The target was a Cupin 2 conserved barrel domain-containing protein from Actinomycetes.

Target sequence: MRKLVAGVDASGRSYLVEEETLKLLPVPDSPGFSAAVAGATASSPPPPRPQGQGLMVDLGVGPGLVVWMVVEYAPDLVFPIHHTDTVDFDMLVEGSLSLVLDDGEHPLEPGDVLVVNGVDHGWKAGPEGAKLSVLSLGSPPPG

Starting minibinder: SNMSPSERFLRRLVRKNRPIFEEMLIIYLRARHPGVSEADIDAMVDAMSDDALYDSLKRILENSLQ

Structure prediction before any mutation:
């Protein structure tokens, strides 16, 4: 299980800012209970996204609203690079899927979790297709 | 309406964001039909209603799950 975080560089292009093993650590004095923080927002609503260069996708999730979707991708389907006025907490449930950023394609494995702060990103499904859990938290548009 | 909440949401998503869903279908069709001109594929998708675009993408998923 990995955590991947997408962000933007100084020129406004998206890239993989963070990739690490998500270690579940035992909680002191609570035997049999282990946890890790996969993601958090600085505020509610979350802060605005950086300016994006791709197409805008309007999820209809205004500031402070939340939508939780499970998305299926057919084998080899491409979702082009786009940005949203949301913070997304995603998890690959099954199949093969790559996160596409301006720095390239990043293959995922089932159980990987992602934080996408509304930055330009896309998806490419592999030969098995994919199922992605997407929790979108509405943020105000960038100013 | 007798449409599920999920289908209603997804149809609205396609309607509000038509350009990205057009591009998704165009990429898919170009990969699957390399002998058809890109202009003909683009024109066909551009002529679709929003509901036809949604239905086409839905059919792609349904057919791939067989």
């Amino acid at each position: 299980m990995r955590k991947l975080v997408a962000g933007v560089d100084a020129s406004g292009r998206s890239y993989l800012v963070e990739e690490e093993t998500l270690k579940l650590l035992p909680v002191p004095d609570s035997p049999g209970f282990s946890a890790a923080v996969a993601g958090a927002t600085a505020s509610s609503p979350p802060p605005p996204r950086p300016q994006g260069q791709g197409l805008m996708v309007d999820l209809g999730v205004g500031p402070g609203l939340v939508v939780w979707m499970v998305v299926e991708y057919a084998p080899d389907l491409v979702f082009p690079i786009h940005h949203t006025d949301t913070v997304d907490f995603d998890m690959l449930v099954e199949g093969s899927l790559s996160l596409v950023l301006d720095d390239g394609e990043h293959p995922l494995e089932p159980g990987d979790v992602l934080v996408v702060n509304g930055v330009d990103h896309g998806w490419k499904a592999g030969p098995e297709g994919a199922k992605l859990s997407v929790l979108s938290l509405g943020s105000p548009p960038p100013g | 309406s007798n449409m599920s909440p999920s289908e209603r949401f997804l149809r609205r998503l396609v309607r509000k964001n038509r350009p990205i869903f057009e591009e998704m279908l165009i990429i898919y069709l170009r990969a699957r039909h390399p002998g058809v001109s890109e202009a003909d594929i683009d024109a066909m998708v551009d002529a679709m209603s929003d509901d036809a675009l949604y239905d086409s993408l839905k059919r792609i998923l349904e057919n791939s799950l067989q």

All structures and effects on binding were computed predictions, not measurements.

The first candidate, binder swaps F9L and Y28P, was predicted to be strongly unfavorable for binding. In the starting design, F9 on helix 1 lay against target V67 and M69, and Y28 on helix 2 against target L77. The variant could not be placed reliably. Proline may have disrupted helix 2, but neither swap was tested alone.

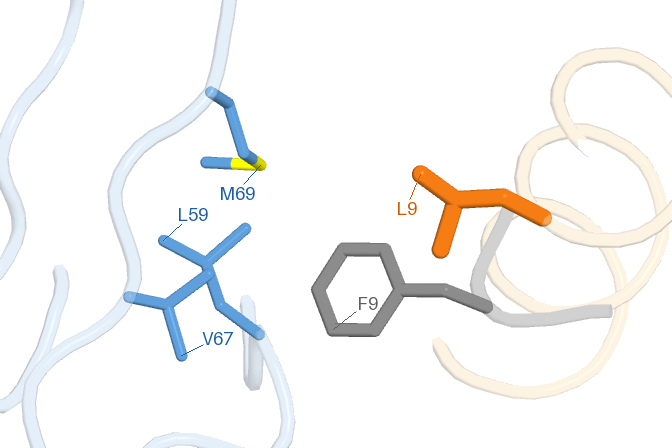
F9L near target L59, V67 and M69, with the old side chain gray, the new one orange and target residues blue. Throughout, dashed lines are the polar contacts of just the one model drawn; the discussion ignores those that don't recur across predictions.

After N17W and M24L, the binder showed a large predicted loss in affinity relative to the incumbent, still the starting design. Loop residue N17 had touched target V57 and D58 and hydrogen-bonded to the D58 backbone, while M24 had covered target L77, F79 and P80. No dependable pose emerged; tryptophan was perhaps too bulky for the loop site.

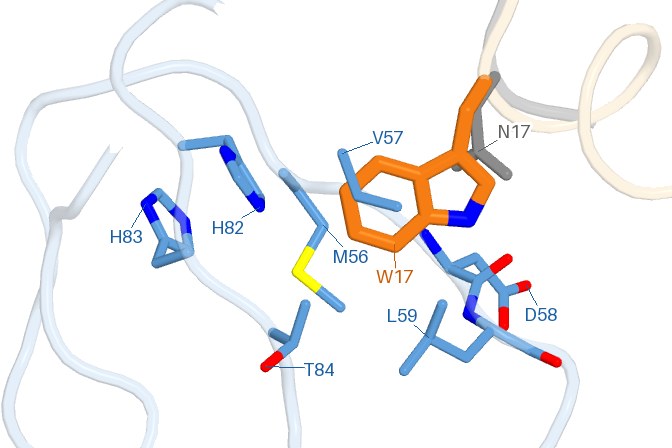
N17W overlaid on the incumbent's pose, near target V57, D58 and H82.

Swapping in E23G and L65R made the modelled hold on the target much looser. E23 had rested on target P80, and L65 on helix 4 had grazed target E72. The new placement was uncertain, though glycine could have destabilized helix 2.

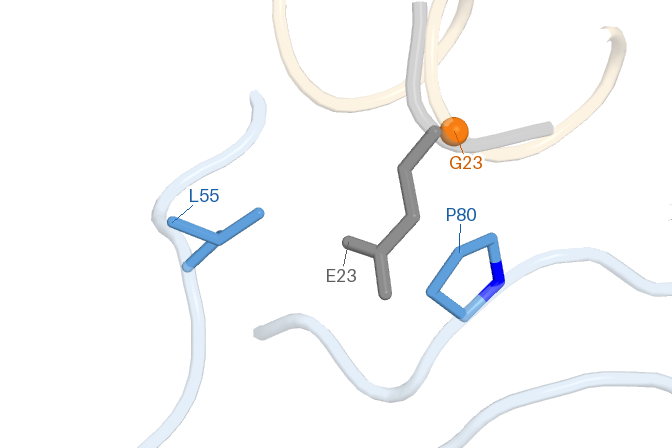
E23G with target L55 and P80.

Relative to the incumbent, F9L with S64L greatly weakened the predicted association. L9 kept no stable contact, apparently too short to replace the ring against target V67 and M69. Binder position 64 shifted from target P75 to A74. Elsewhere, binder K16 and L65 settled against target D58 and E72, respectively, while Y28 left target L77.

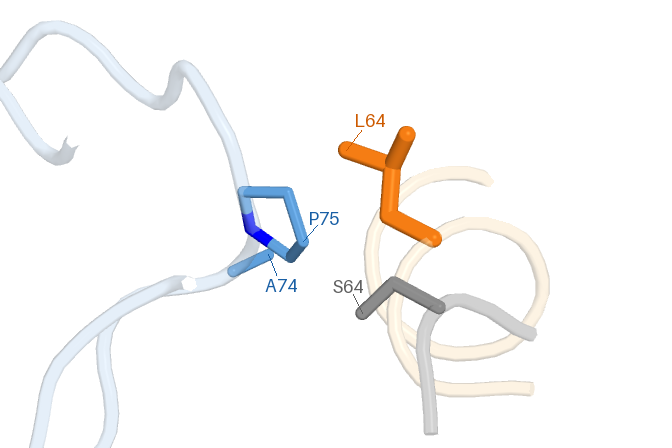
S64L beside target A74 and P75.

For the E23L and M24W candidate, the computed verdict was highly detrimental. Both original side chains had met target P80, with M24 also reaching L77 and F79. A rigid indole may not have fitted where flexible methionine did, but there was no reliable pose to confirm this.

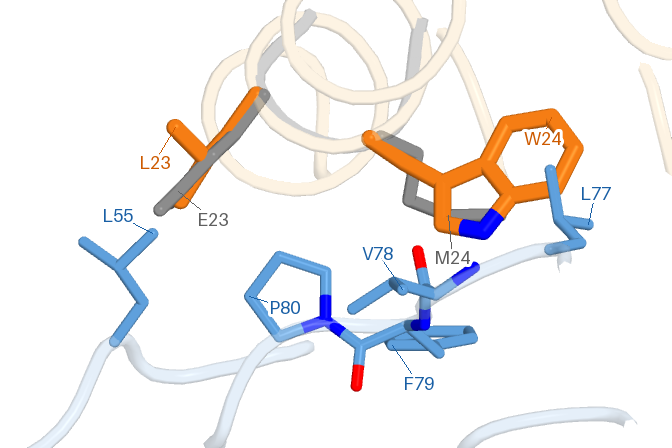
M24W and E23L superimposed on the incumbent's pose, with target L77, F79 and P80.

The candidate carrying I20K and M24E was predicted to bind far less strongly than the incumbent. I20 had nestled among target L55, V57, F79, P80 and H82, one helical turn from M24. The binder found no clear position, plausibly because burying charges on this largely nonpolar patch was costly.

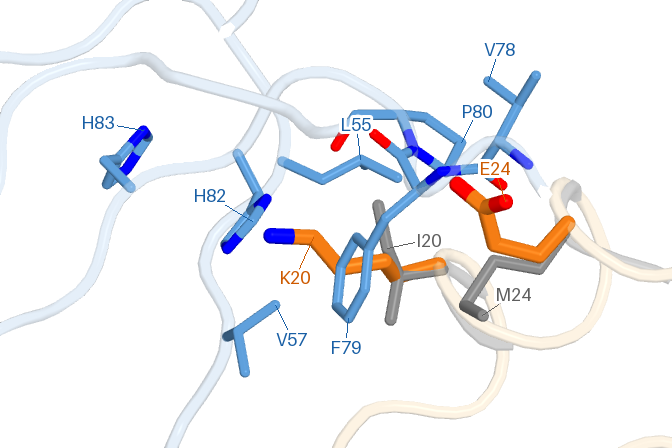
I20K and M24E in the incumbent's pose, among target L55, V57, F79 and P80.

Y28K with L65K was unfavorable for predicted binding. K28 traded the ring's contact with target L77 for a hydrogen bond to the target's P75 backbone, and K65 formed a salt bridge with target E72. The new polar links apparently did not repay the lost aromatic packing.

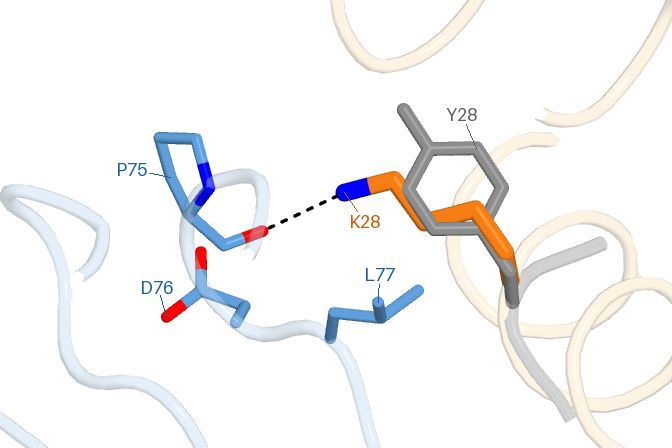
Y28K with target P75, D76 and L77.

After K16D and L61K, expected affinity fell far below the incumbent's. K16 had brushed target D58, and L61 had lain against target E72 and A74. The variant's contacts were unresolved, but aspartate may have repelled target D58, and lysine may have packed less well than leucine.

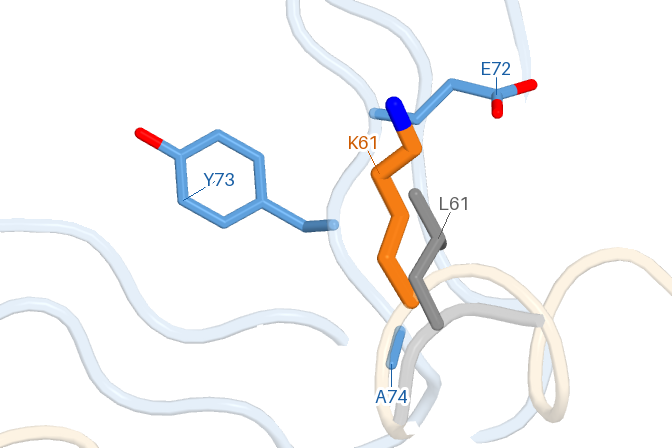
L61K overlaid on the incumbent's pose, beside target E72, Y73 and A74.

The swaps F9A and N17D left the predicted grip much looser. No trustworthy pose remained. Alanine removed the ring that had reached target V67 and M69, while aspartate put a probably unwelcome negative charge where N17 had bonded to the backbone of target D58.

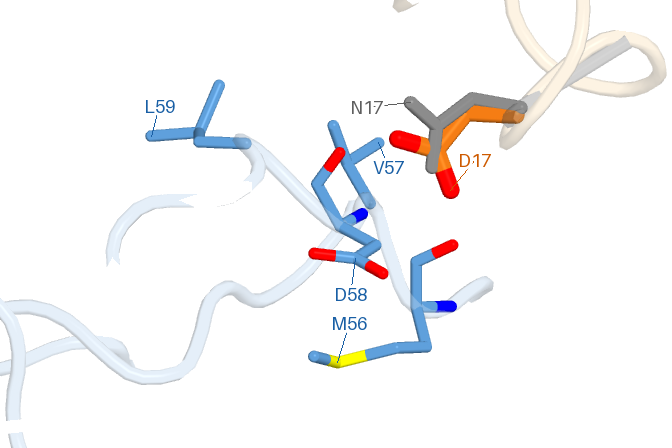
N17D in the incumbent's pose, near target V57, D58 and L59.

Compared with the incumbent, M24R and L61A sharply weakened the modelled association. Arginine brought charge to the position facing target L77, F79 and P80, and alanine shortened the side chain facing target E72 and A74. Either could have cost hydrophobic packing, though the complex was too uncertain to tell.

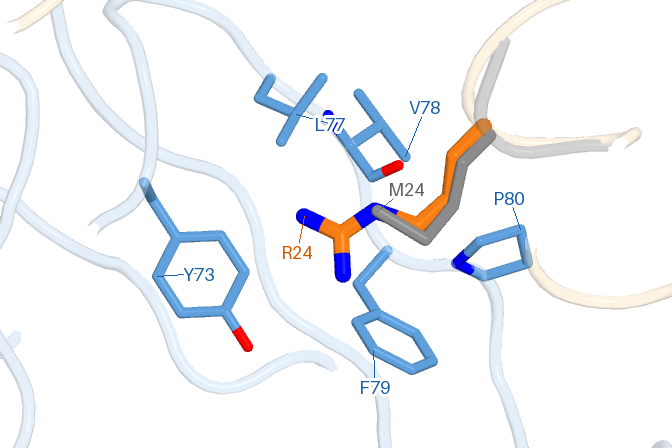
M24R superimposed on the incumbent's pose, with target L77, F79 and P80.

The I20T and E23K candidate was judged very detrimental to predicted binding. T20 retained target V57 and F79 but lost L55, P80 and H82, whereas K23 still leaned on target P80. This pointed toward the smaller, more polar threonine, without excluding the charge reversal.

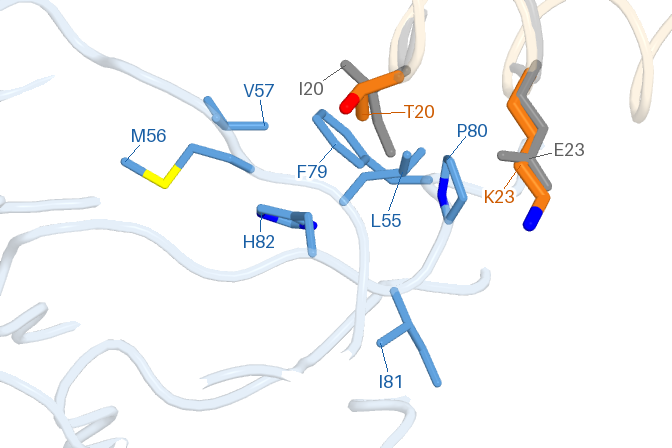
I20T and E23K with target L55, V57, F79, P80 and H82.

With A31K and L65R, the binder was predicted to bind more strongly than the incumbent. A31 had made no lasting contact, and K31 just reached target D76. R65 replaced a glancing touch on target E72 with a salt bridge. Pairing positive charges with these acids, while leaving the hydrophobic residues intact, probably helped, and suggested that E23G had been the liability when L65R appeared earlier. Both swaps were carried forward.

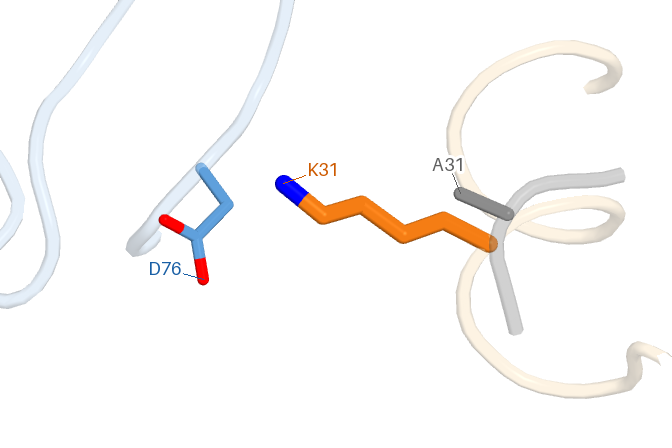
A31K beside target D76.

On the new incumbent, F9L with L61I was computed to be unfavorable for binding. L9 again lost target V67 and M69, and I61 kept target E72 but not A74. Side-chain shape seemed to matter even when hydrophobic character was preserved.

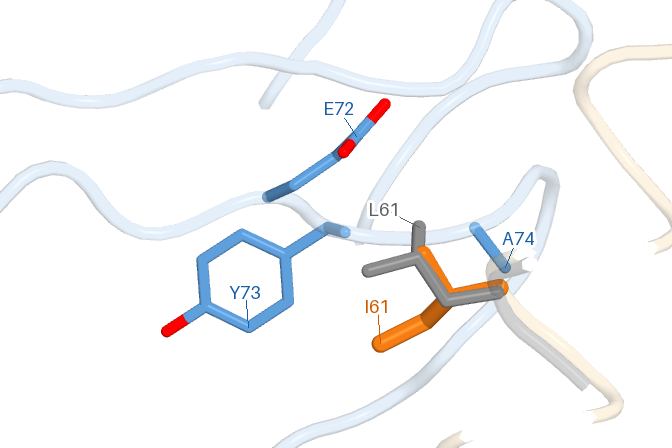
L61I with target E72, Y73 and A74.

After N17H and K31H, the binder showed a loss in predicted affinity. H17 preserved the asparagine's contacts and added a hydrogen bond to the backbone of target M56, while H31 pressed against target D76 and hydrogen-bonded to it. However, binder I20 slipped off target L55. That loss, or giving up lysine's charge, may have outweighed the added bonds.

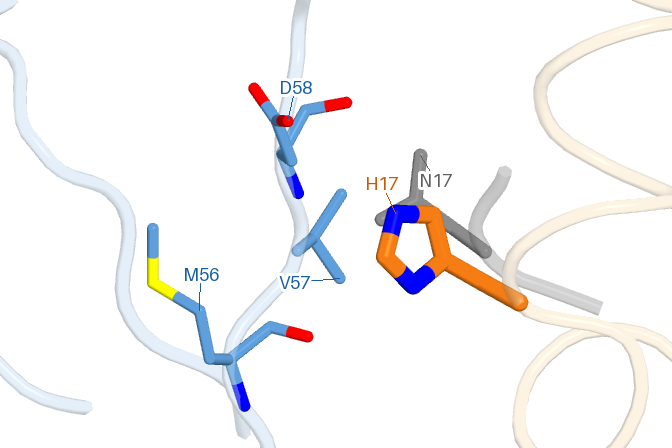
N17H with target M56, V57 and D58.

Introducing I20V and L61R made the computed hold much looser. V20 kept the incumbent's contacts with target L55, V57, F79 and P80. R61 gained a salt bridge to target E72 but lost target A74. These modest differences did not explain so large a drop.

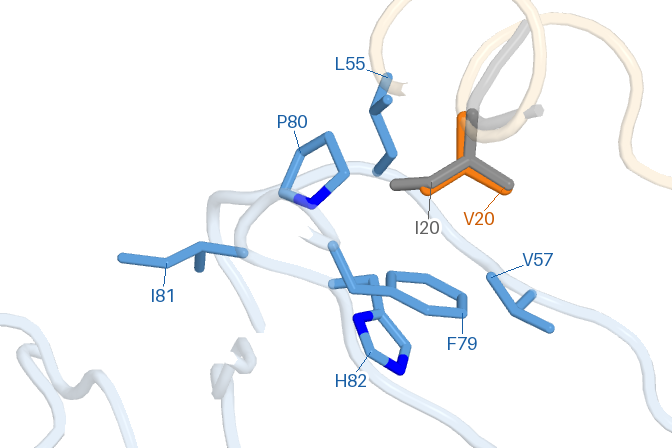
I20V among target L55, V57, F79 and P80.

Relative to the incumbent, P19Q and R32H strengthened the predicted association. Q19 settled against target L55, which proline had only skimmed, and H32 hydrogen-bonded to target D76, where arginine had made no consistent contact. Binder E23 meanwhile lost target P80. Helix 2 seemed better anchored at both ends, though the swaps' contributions were not separated. Both joined the incumbent.

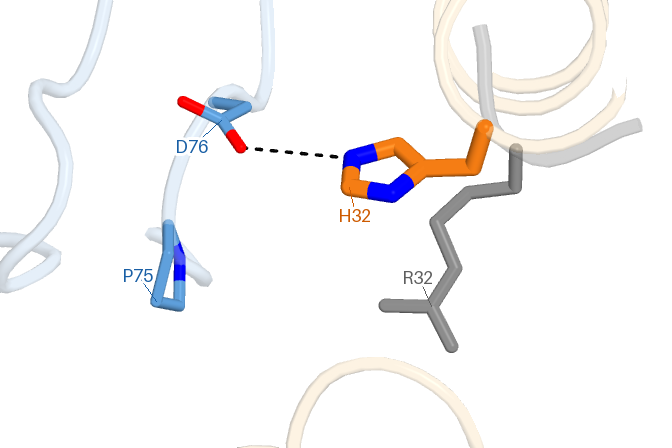
R32H with target P75 and D76.

For N17W with K31H, the predicted verdict was severely detrimental. In this incumbent, K31 lay against target D76 and formed a salt bridge with it, and N17 still bonded to the backbone of target D58. The swaps put both links at risk, and as in the earlier N17W candidate, no reliable pose was found.

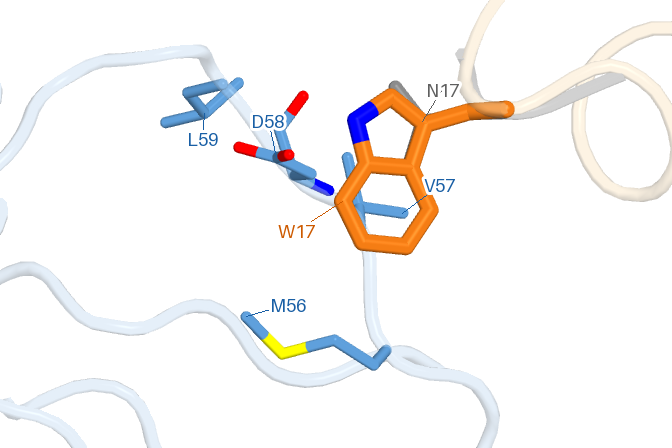
N17W overlaid on the incumbent's pose, near target M56, V57, D58 and L59.

The K16G and N17M candidate was expected to bind far less strongly than the incumbent. K16 had by now formed a salt bridge with target D58, beside the hydrogen bond from N17. Glycine has no charge and methionine no side-chain donor, so both ties were presumably lost, although the placement was uncertain.

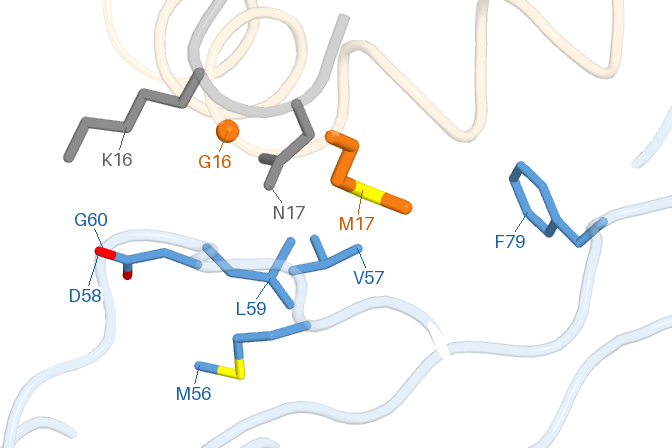
N17M and K16G with target V57, D58 and L59.

M24R with Y28E was strongly unfavorable for modelled binding. M24 had covered target L77 and F79, with Y28 also resting on L77. The variant had no convincing pose, consistent with this nonpolar surface being a poor partner for charged side chains.

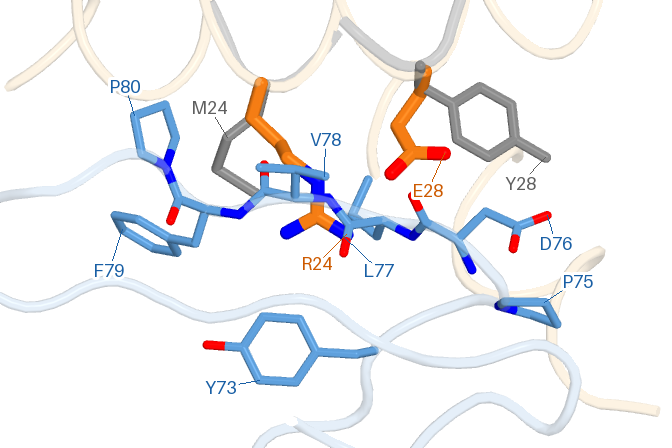
M24R and Y28E in the incumbent's pose, near target D76, L77 and F79.

The best design overall carried P19Q, A31K, R32H and L65R. It was predicted to bind far better than the start, with a confidently modelled interface.

Final sequence: SNMSPSERFLRRLVRKNRQIFEEMLIIYLRKHHPGVSEADIDAMVDAMSDDALYDSLKRILENSRQ

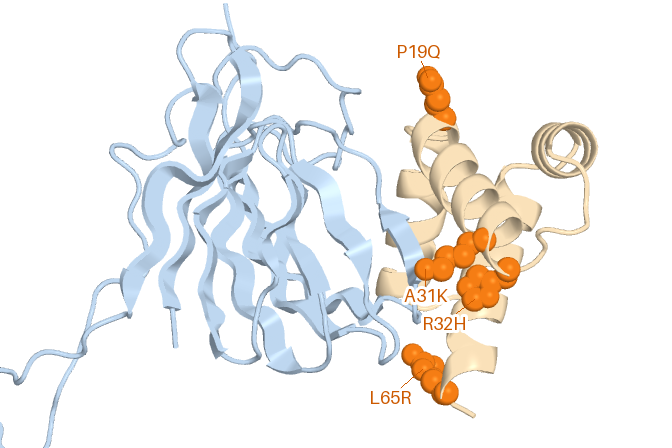
The final complex, with the target pale blue, the binder pale orange and the side chains of P19Q, A31K, R32H and L65R as orange spheres.

The predictions favored a hydrophobic center on helix 2: isoleucine at binder position 20 against target L55, V57, F79, P80 and H82, methionine at 24 against target L77 and F79, and tyrosine at 28 against target L77. Flanking these, they favored phenylalanine at 9 to reach target M69, leucine at 61 for target E72 and A74, and a compact asparagine at 17 to bond with the backbone of target D58.

The predicted gains came around the rim, from glutamine at 19 on target L55, lysine at 31 and histidine at 32 on target D76, and arginine at 65 on target E72, with the original K16 pairing with target D58. Candidates fared worse when they put charge on the hydrophobic positions, trimmed those side chains, replaced N17, or introduced glycine or proline into a helix, and an added hydrogen bond or salt bridge did not rescue those that lost packing. Because swaps always came in pairs, each single-position preference remained an inference.